Interviewer: The target is an HTH dtxR-type domain-containing protein from the Terrabacteria group.

Target sequence: MLNMKRTESQENYLETILLLSKKKPVVRSVDIANELGFSKPSISIAVKNLKEHEYITVTPEGYIYLTQTGFQIAQNVYERHQVLTDALMKLGVPAETAEEDACRIEHIISDATFTAIKEHLHTK

Starting binder: GPEDLTEEERDRAFARIFREIKERLERAETPEEKIEAVYEILLRNLDVLFDEDLVHFAQLLVFYMPDREEAVEAAEEVAEEAIEEARRRRQ

Modelled complex:
């Protein structure tokens, strides 16, 4: 449980950075804070952690960029979210509930289970 | 080069580049057209973008290409080629 929450936290930040990059020319710490509703000190700690793991870089101007490793993690979580949401909706789950439940499981589901779900969607 | 820009000049350049990339990616129909659009825009802006900026903008391909692995590979290749071209122009 503790390890899953730590990994989930990092993945959530990385996915958020990726999604913000679709909306904004550049992502800064304040953008993450606003999107997640977290305090400035909390974001500062998270950014430092992601830098230490080499998942992001921060330019002198404060631009936050995903490294190749961080990018792969972020887009993997993003894909999981989309596929799981779609799968749940096809099972008859209302869209809002499907989004919420996808968020709950996208960080913890095994690769084997995710792949099986994704392939099932492709066969209808 | 990009080191000569003030923060304000960089912000304006980034907003323009971002808008142009999104507009081209939205019009492009094939994966190949999307890859070429991003590459062409990066090459036109080598005078205002550092290597990591090129990587950043190339990553937008993941939102516009349906095949995840192809998009990740394309983003990496587009950035690498733009970085190599930037190096060649500075010699």
């Amino acid at each position: 449980m503790l390890n899953m929450k730590r990994t989930e936290s990092q993945e959530n930040y990385l996915e958020t950075i990726l999604l913000l990059s679709k909306k904004k020319p550049v992502v800064r710490s304040v953008d993450i804070a606003n999107e997640l509703g977290f305090s400035k000190p909390s974001i500062s700690i998270a950014v430092k952690n992601l830098k230490e793991h080499e998942y992001i870089t921060v330019t002198p101007e404060g631009y936050i960029y995903l490294t190749q490793t961080g990018f792969q993690i972020a887009q993997n979580v993003y894909e999981r979210h989309q596929v799981l949401t779609d799968a749940l909706m096809k099972l008859g789950v209302p869209a809002e509930t499907a989004e919420e439940d996808a968020c709950r499981i996208e960080h913890i589901i095994s690769d084997a289970t995710f792949t099986a779900i994704k392939e099932h969607l492709h066969t209808k | 080069g990009p080191e000569d820009l003030t923060e304000e000049e960089r912000d304006r350049a980034f907003a323009r580049i971002f808008r142009e990339i999104k507009e081209r990616l939205e019009r492009a129909e094939t994966p190949e057209e999307k890859i070429e659009a991003v590459y062409e825009i990066l090459l036109r802006n080598l005078d205002v973008l550092f290597d990591e900026d090129l990587v950043h903008f190339a990553q937008l391909l993941v939102f516009y290409m349906p095949d995840r692995e192809e998009a990740v590979e394309a983003a990496e290749e587009v950035a690498e080629e733009a970085i190599e071209e930037a190096r060649r122009r500075r010699q």

Designer: All structures and outcomes here are computed predictions, untested by experiment.

Interviewer: Take the binder mutant with Q to I at position 59 and R to H at position 68. What do the original residues touch?

Designer: Q59 hydrogen-bonds to the target's L66 backbone and rests on F71, while R68 hydrogen-bonds to Q75 and forms a salt bridge with E79. The pair is predicted to destabilize the complex, so the starting design remains the incumbent, our best so far. I59 keeps F71 but loses the hydrogen bond; H68 retains Q75 and reaches Y78 without the salt bridge. Either loss could matter.

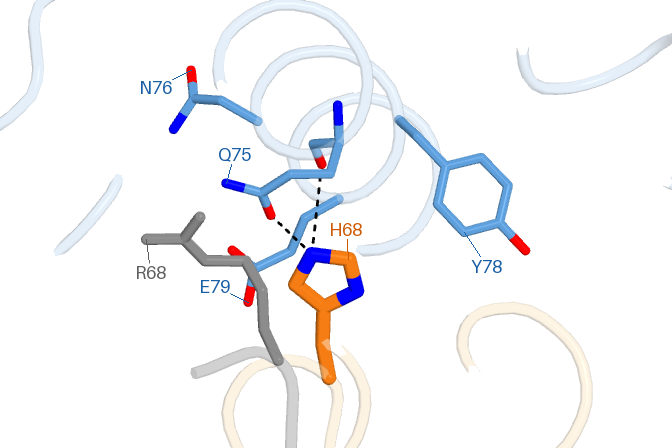
R to H at position 68 near target Q75, Y78 and E79, with the old side chain gray, the new one orange and target residues blue. Dashes in these pictures mark polar contacts in a single prediction; the text goes by what most predictions agree on, which may be fewer bonds.

Interviewer: What about K to G at position 22 with F to L at position 63?

Designer: The binder's K22 hydrogen-bonds to the backbone of the target's K22, and F63 nestles against target L18, L19, K22 and Y78. These substitutions are predicted to destabilize the complex. No reliable binding arrangement emerges. Glycine may loosen the helix, or leucine may underfill the ring's space.

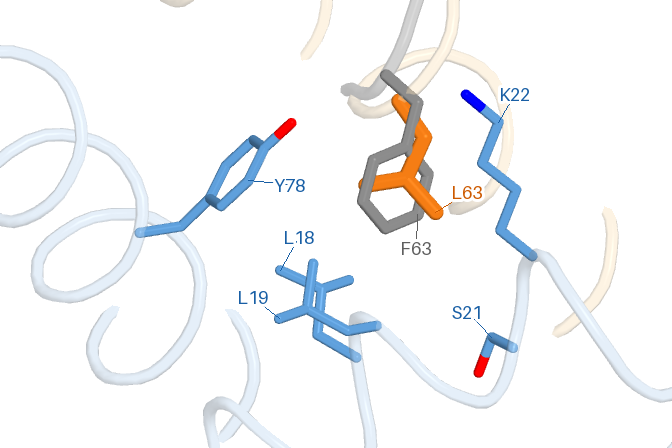
F to L at position 63 among target L18, L19, K22 and Y78.

Interviewer: And Q to M at position 59 with F to L at position 63?

Designer: That alters the residues facing target L66 and F71, and L18 and Y78. The mutant is predicted to destabilize the complex severely, leaving its placement uncertain. Methionine cannot replicate glutamine's hydrogen bonding, and L63 is again suspect, though neither is isolated.

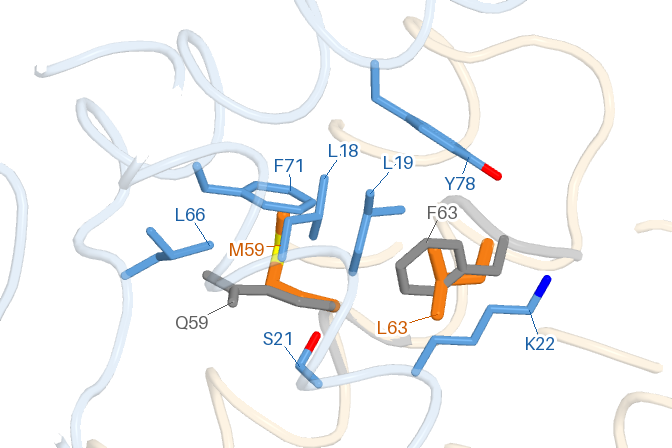
F to L at position 63 and Q to M at position 59, overlaid on the earlier pose near target L18, L66, F71 and Y78.

Interviewer: How about R to A at position 68 with E to F at position 76?

Designer: R68 engages target Q75 and E79, while E76 only grazes target Q68. Together they are predicted to stabilize the complex, making this the incumbent. A68 sits against E79 and F76 against Q68; binder V62 also gains Q75, and binder A75 gains F71. Closer packing may outweigh the lost salt bridge.

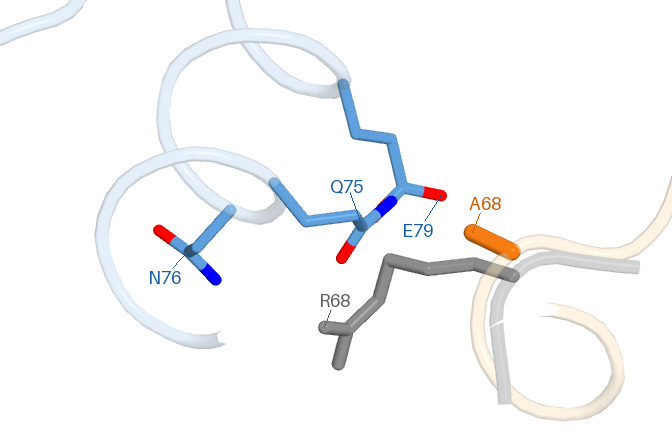
R to A at position 68 beside target Q75, N76 and E79.

Interviewer: Next, R to Y at position 10 and K to R at position 22?

Designer: R10 forms a salt bridge with target E61, and K22 bonds to the target backbone. The prediction is strong destabilization, with no dependable pose. Tyrosine removes the positive charge facing E61, although the bulkier arginine at 22 could contribute.

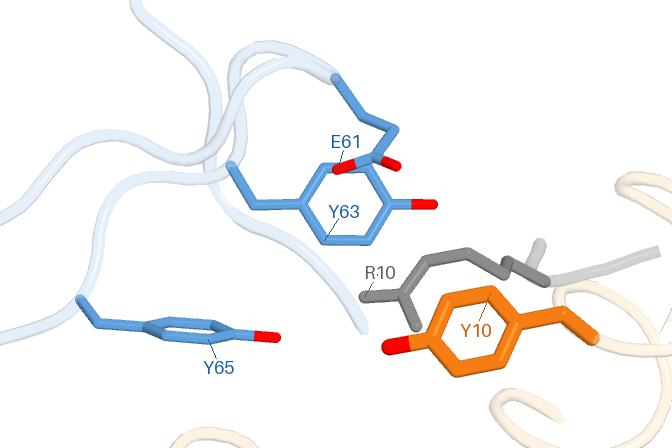
R to Y at position 10 near target E61, Y63 and Y65.

Interviewer: What of D to E at position 11 with L to V at position 60?

Designer: D11 pairs with target R28 and hydrogen-bonds to Y63; L60 brushes target S21 and K22. Predicted stability is essentially unchanged, and the incumbent stays. E11 keeps the salt bridge but loses the hydrogen bond, V60 skims S21, and binder F76 picks up Q72. These shifts may be minor or may cancel.

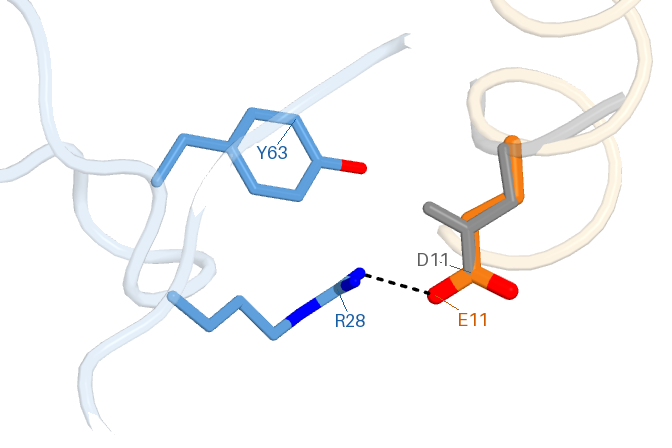
D to E at position 11 beside target R28 and Y63.

Interviewer: Consider F to M at position 18 with E to A at position 52.

Designer: F18 lies along the target's K22 through P25, and E52 leans on Y65. This mutant is predicted to destabilize the complex greatly. Its position on the target is unresolved. Both substitutions plausibly remove packing surface, so I cannot separate them.

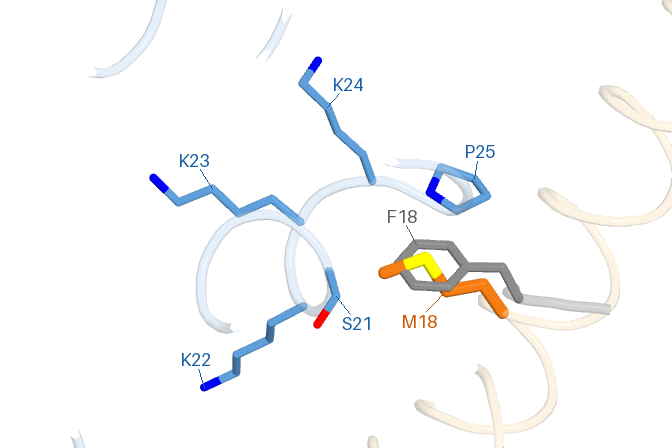
F to M at position 18 alongside target K22, K23, K24 and P25.

Interviewer: And D to Q at position 11 alone?

Designer: That replaces the partner of target R28 and Y63. It is predicted to leave stability about the same and is not kept. Q11 scarcely reaches either residue, suggesting that this salt bridge is dispensable, perhaps because water competes for the charges.

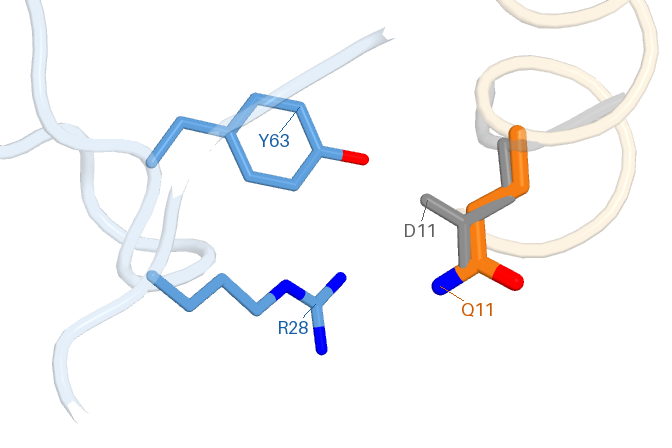
D to Q at position 11 near target R28 and Y63.

Interviewer: What does L to Q at position 60 do?

Designer: L60 makes only glancing contact with target S21 and K22. Glutamine is predicted to destabilize the complex sharply. No trustworthy pose results, and such faint original contacts do not explain why.

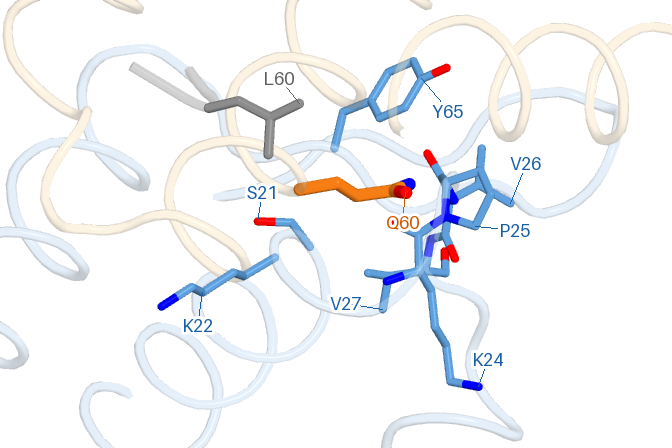
L to Q at position 60, overlaid on the earlier pose near target S21, K22 and P25.

Interviewer: How about R to E at position 19?

Designer: R19 has no lasting contact with the target. The charge reversal is predicted to be about neutral, so the incumbent stands. E19 also stays clear, which probably explains the tolerance.

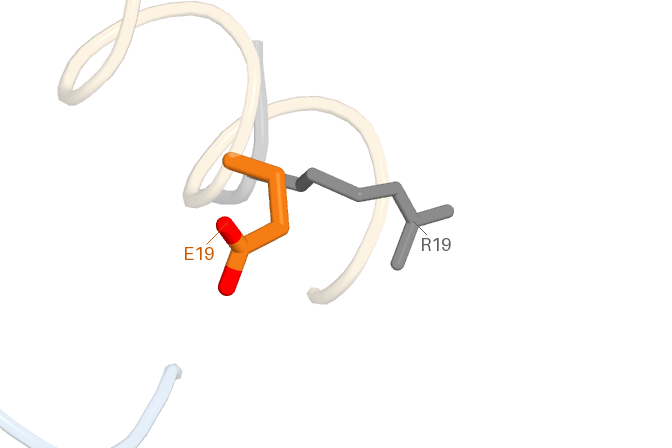
R to E at position 19, with no target residue close enough to draw.

Interviewer: And F to V at position 76?

Designer: F76 rests on target Q68. Valine is predicted to destabilize the complex. It hardly reaches Q68, which suggests that the larger ring supplies useful packing.

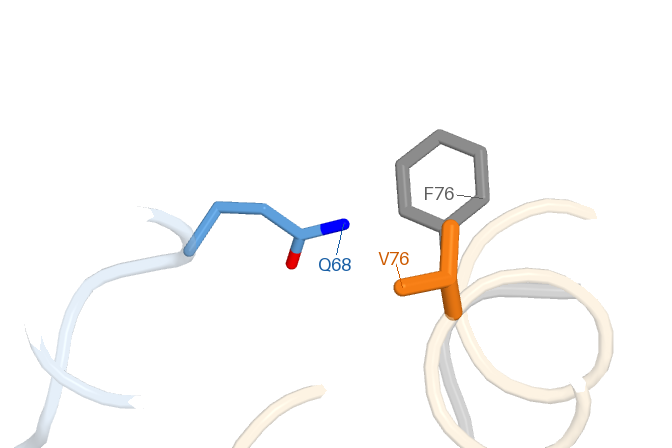
F to V at position 76 beside target Q68.

Interviewer: Take H to N at position 56 with A to Q at position 68.

Designer: H56 hydrogen-bonds to the target's P25 backbone and lies against Y65; A68 touches E79. A large destabilization is predicted. N56 keeps Y65 but loses the hydrogen bond. Q68 on the binder gains one to target Q75, yet binder A75 loses F71. Asparagine may be too short, or glutamine may push the helices apart.

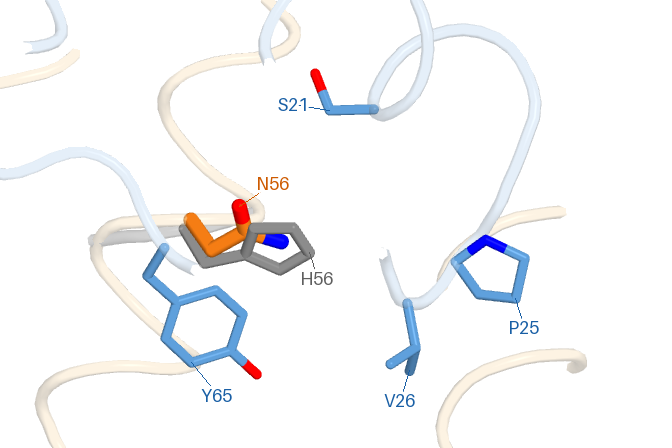
H to N at position 56 near target P25, V26 and Y65.

Interviewer: What about F to L at position 14?

Designer: F14 sits against target V26 and Y63. Leucine is predicted to stabilize the complex and joins the incumbent. It keeps only Y63, but binder E7 now meets E61, R10 meets Y63, and F76 meets F71. The smaller side chain may let its neighbors settle closer.

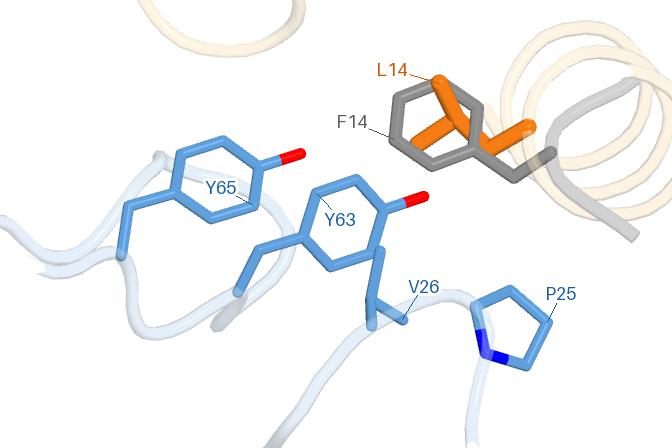
F to L at position 14 near target V26, Y63 and Y65.

Interviewer: And E to F at position 52 with H to W at position 56?

Designer: Both originals contact target Y65, and H56 also bonds to the P25 backbone. The pair is predicted to destabilize the complex heavily. No convincing arrangement appears, perhaps because the larger rings crowd Y65 or disrupt that hydrogen bond.

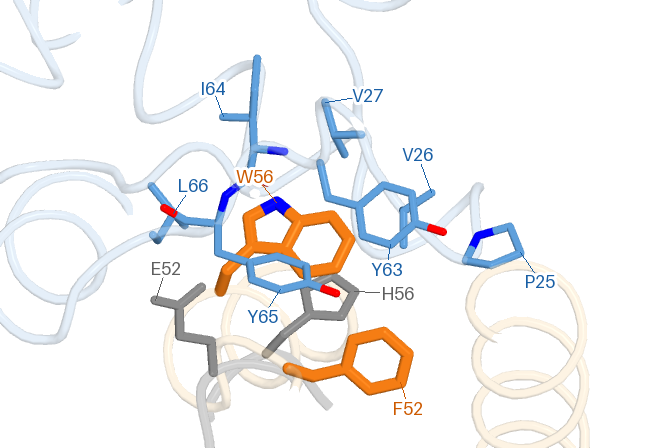
H to W at position 56 and E to F at position 52, overlaid on the earlier pose near target P25 and Y65.

Interviewer: What happens with A to V at position 15?

Designer: A15 touches target P25. This substitution is predicted to destabilize the complex. V15 still touches P25, so the contacts offer no explanation, though branched valine generally suits helices less well than alanine.

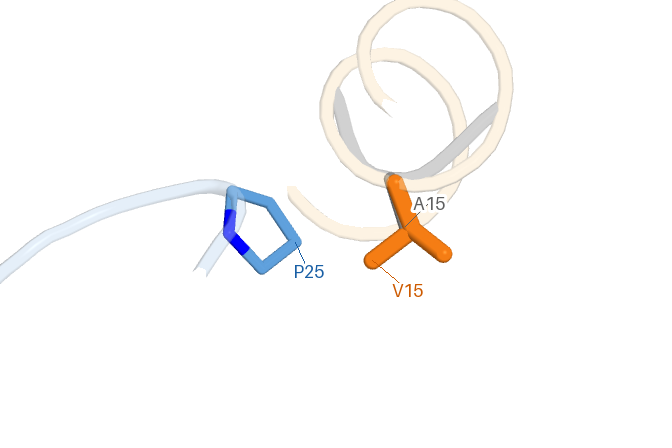
A to V at position 15 beside target P25.

Interviewer: Consider F to L at position 50 with L to Q at position 60.

Designer: F50, in a loop, makes no steady target contact, and L60 skims target S21 and K22. The combination is predicted to stabilize the complex and becomes the incumbent. L50 stays clear, Q60 hydrogen-bonds to the S21 backbone, and binder F63 loses L19. Since Q60 alone fared badly, its effect seems to depend on context: L50, the intervening L14, or both may accommodate it.

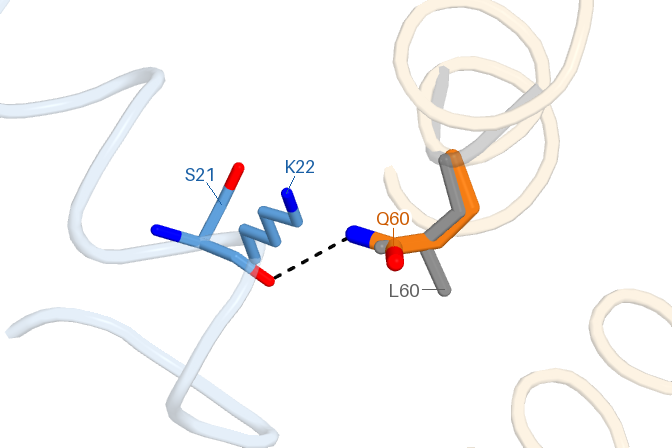
L to Q at position 60 beside target S21 and K22.

Interviewer: How about R to Y at position 10 with F to W at position 57?

Designer: R10 now contacts target Y63 as well as pairing with E61, while F57 grazes P25. Stability is predicted to fall steeply, and no pose is reliable. Both Y10 mutants fare badly, which implicates losing arginine, but each carries another substitution.

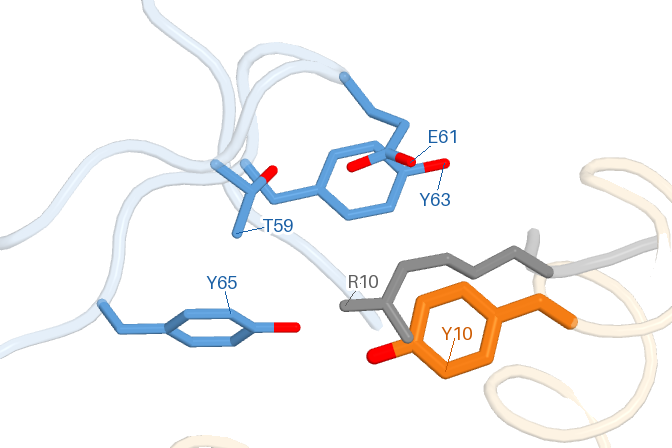
R to Y at position 10 near target T59, E61, Y63 and Y65.

Interviewer: And L to F at position 54 with E to K at position 70?

Designer: Neither original consistently touches the target. Together the substitutions are predicted to stabilize the complex, and both carry forward. The new residues also stay off the interface, so any explanation, such as internal packing or overall charge, is speculative.

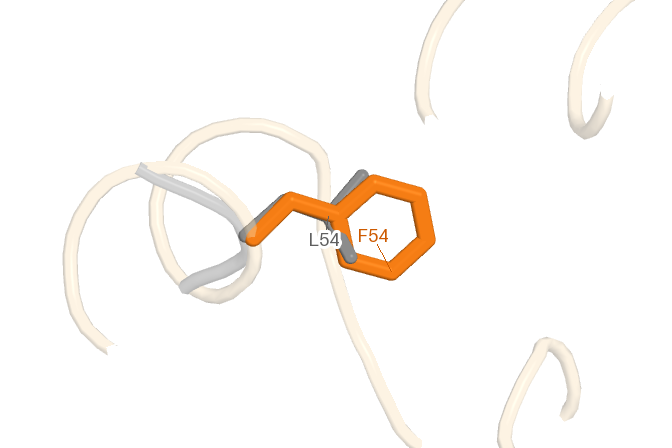
L to F at position 54, with no target residue close enough to draw.

Interviewer: What about V to A at position 62 with E to K at position 73?

Designer: V62 lies against target F71 and Q75; E73 has no steady partner there. The mutant is predicted to stabilize the complex and takes over as incumbent. A62 keeps F71 and hydrogen-bonds to Q75 through its own backbone, while K73 stays clear. The binder's A68 backbone bonds to E79, A71 meets Q75 and F18 contacts target K22, though D11 loses packing on Y63. Alanine may allow a closer approach, but K73 could contribute too.

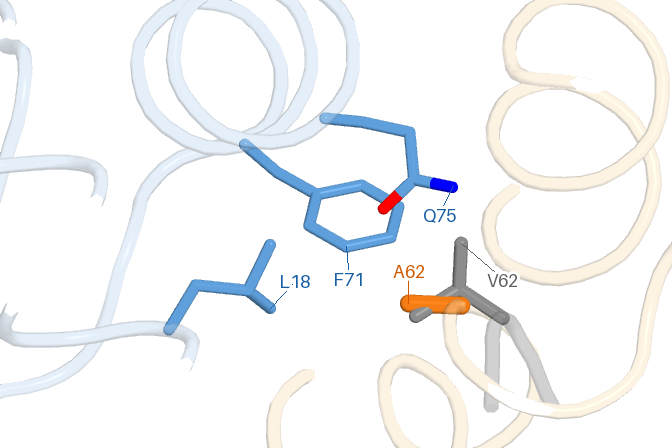
V to A at position 62 near target L18, F71 and Q75.

Interviewer: Which design is best overall?

Designer: That mutant, which is predicted to form a far more stable complex than the start, with a confidently modelled interface.

Final binder: GPEDLTEEERDRALARIFREIKERLERAETPEEKIEAVYEILLRNLDVLLDEDFVHFAQQLAFYMPDAEKAVKAAFEVAEEAIEEARRRRQ

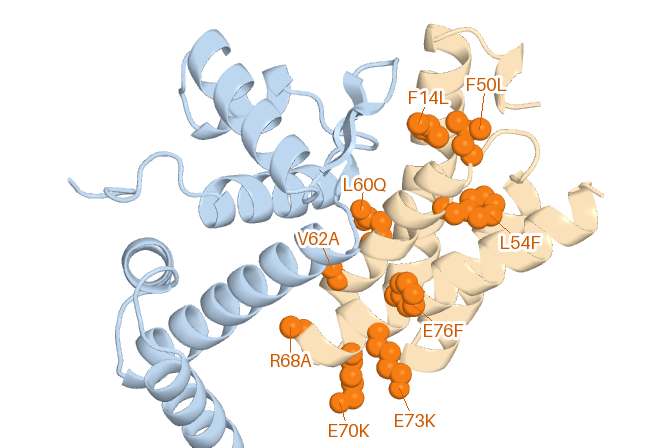
The final complex, with the target pale blue, the binder pale orange and side chains that differ from the start as orange spheres.

Interviewer: So what does this target want from a binder?

Designer: The predictions favor small residues facing the target's F71, Q75 and E79, with alanines at binder positions 62 and 68, and a large ring at 76 reaching target Q68. They favor leucine over phenylalanine at 14, against Y63, and alanine over valine at 15, against P25.

On evidence from paired substitutions, they favor retaining F18 along target K22 to P25, F63 against L18 and Y78, R10 opposite E61, and E52 beside Y65. The same caveat applies to K22, H56 and Q59, which hydrogen-bond to the target's backbone. Q60 adds another such bond, but only suits some backgrounds, while the charge at 11 appears optional. The predictions argue against crowding Y65 with large rings, stripping away those backbone hydrogen bonds, or shrinking the phenylalanines at 18, 63 and 76.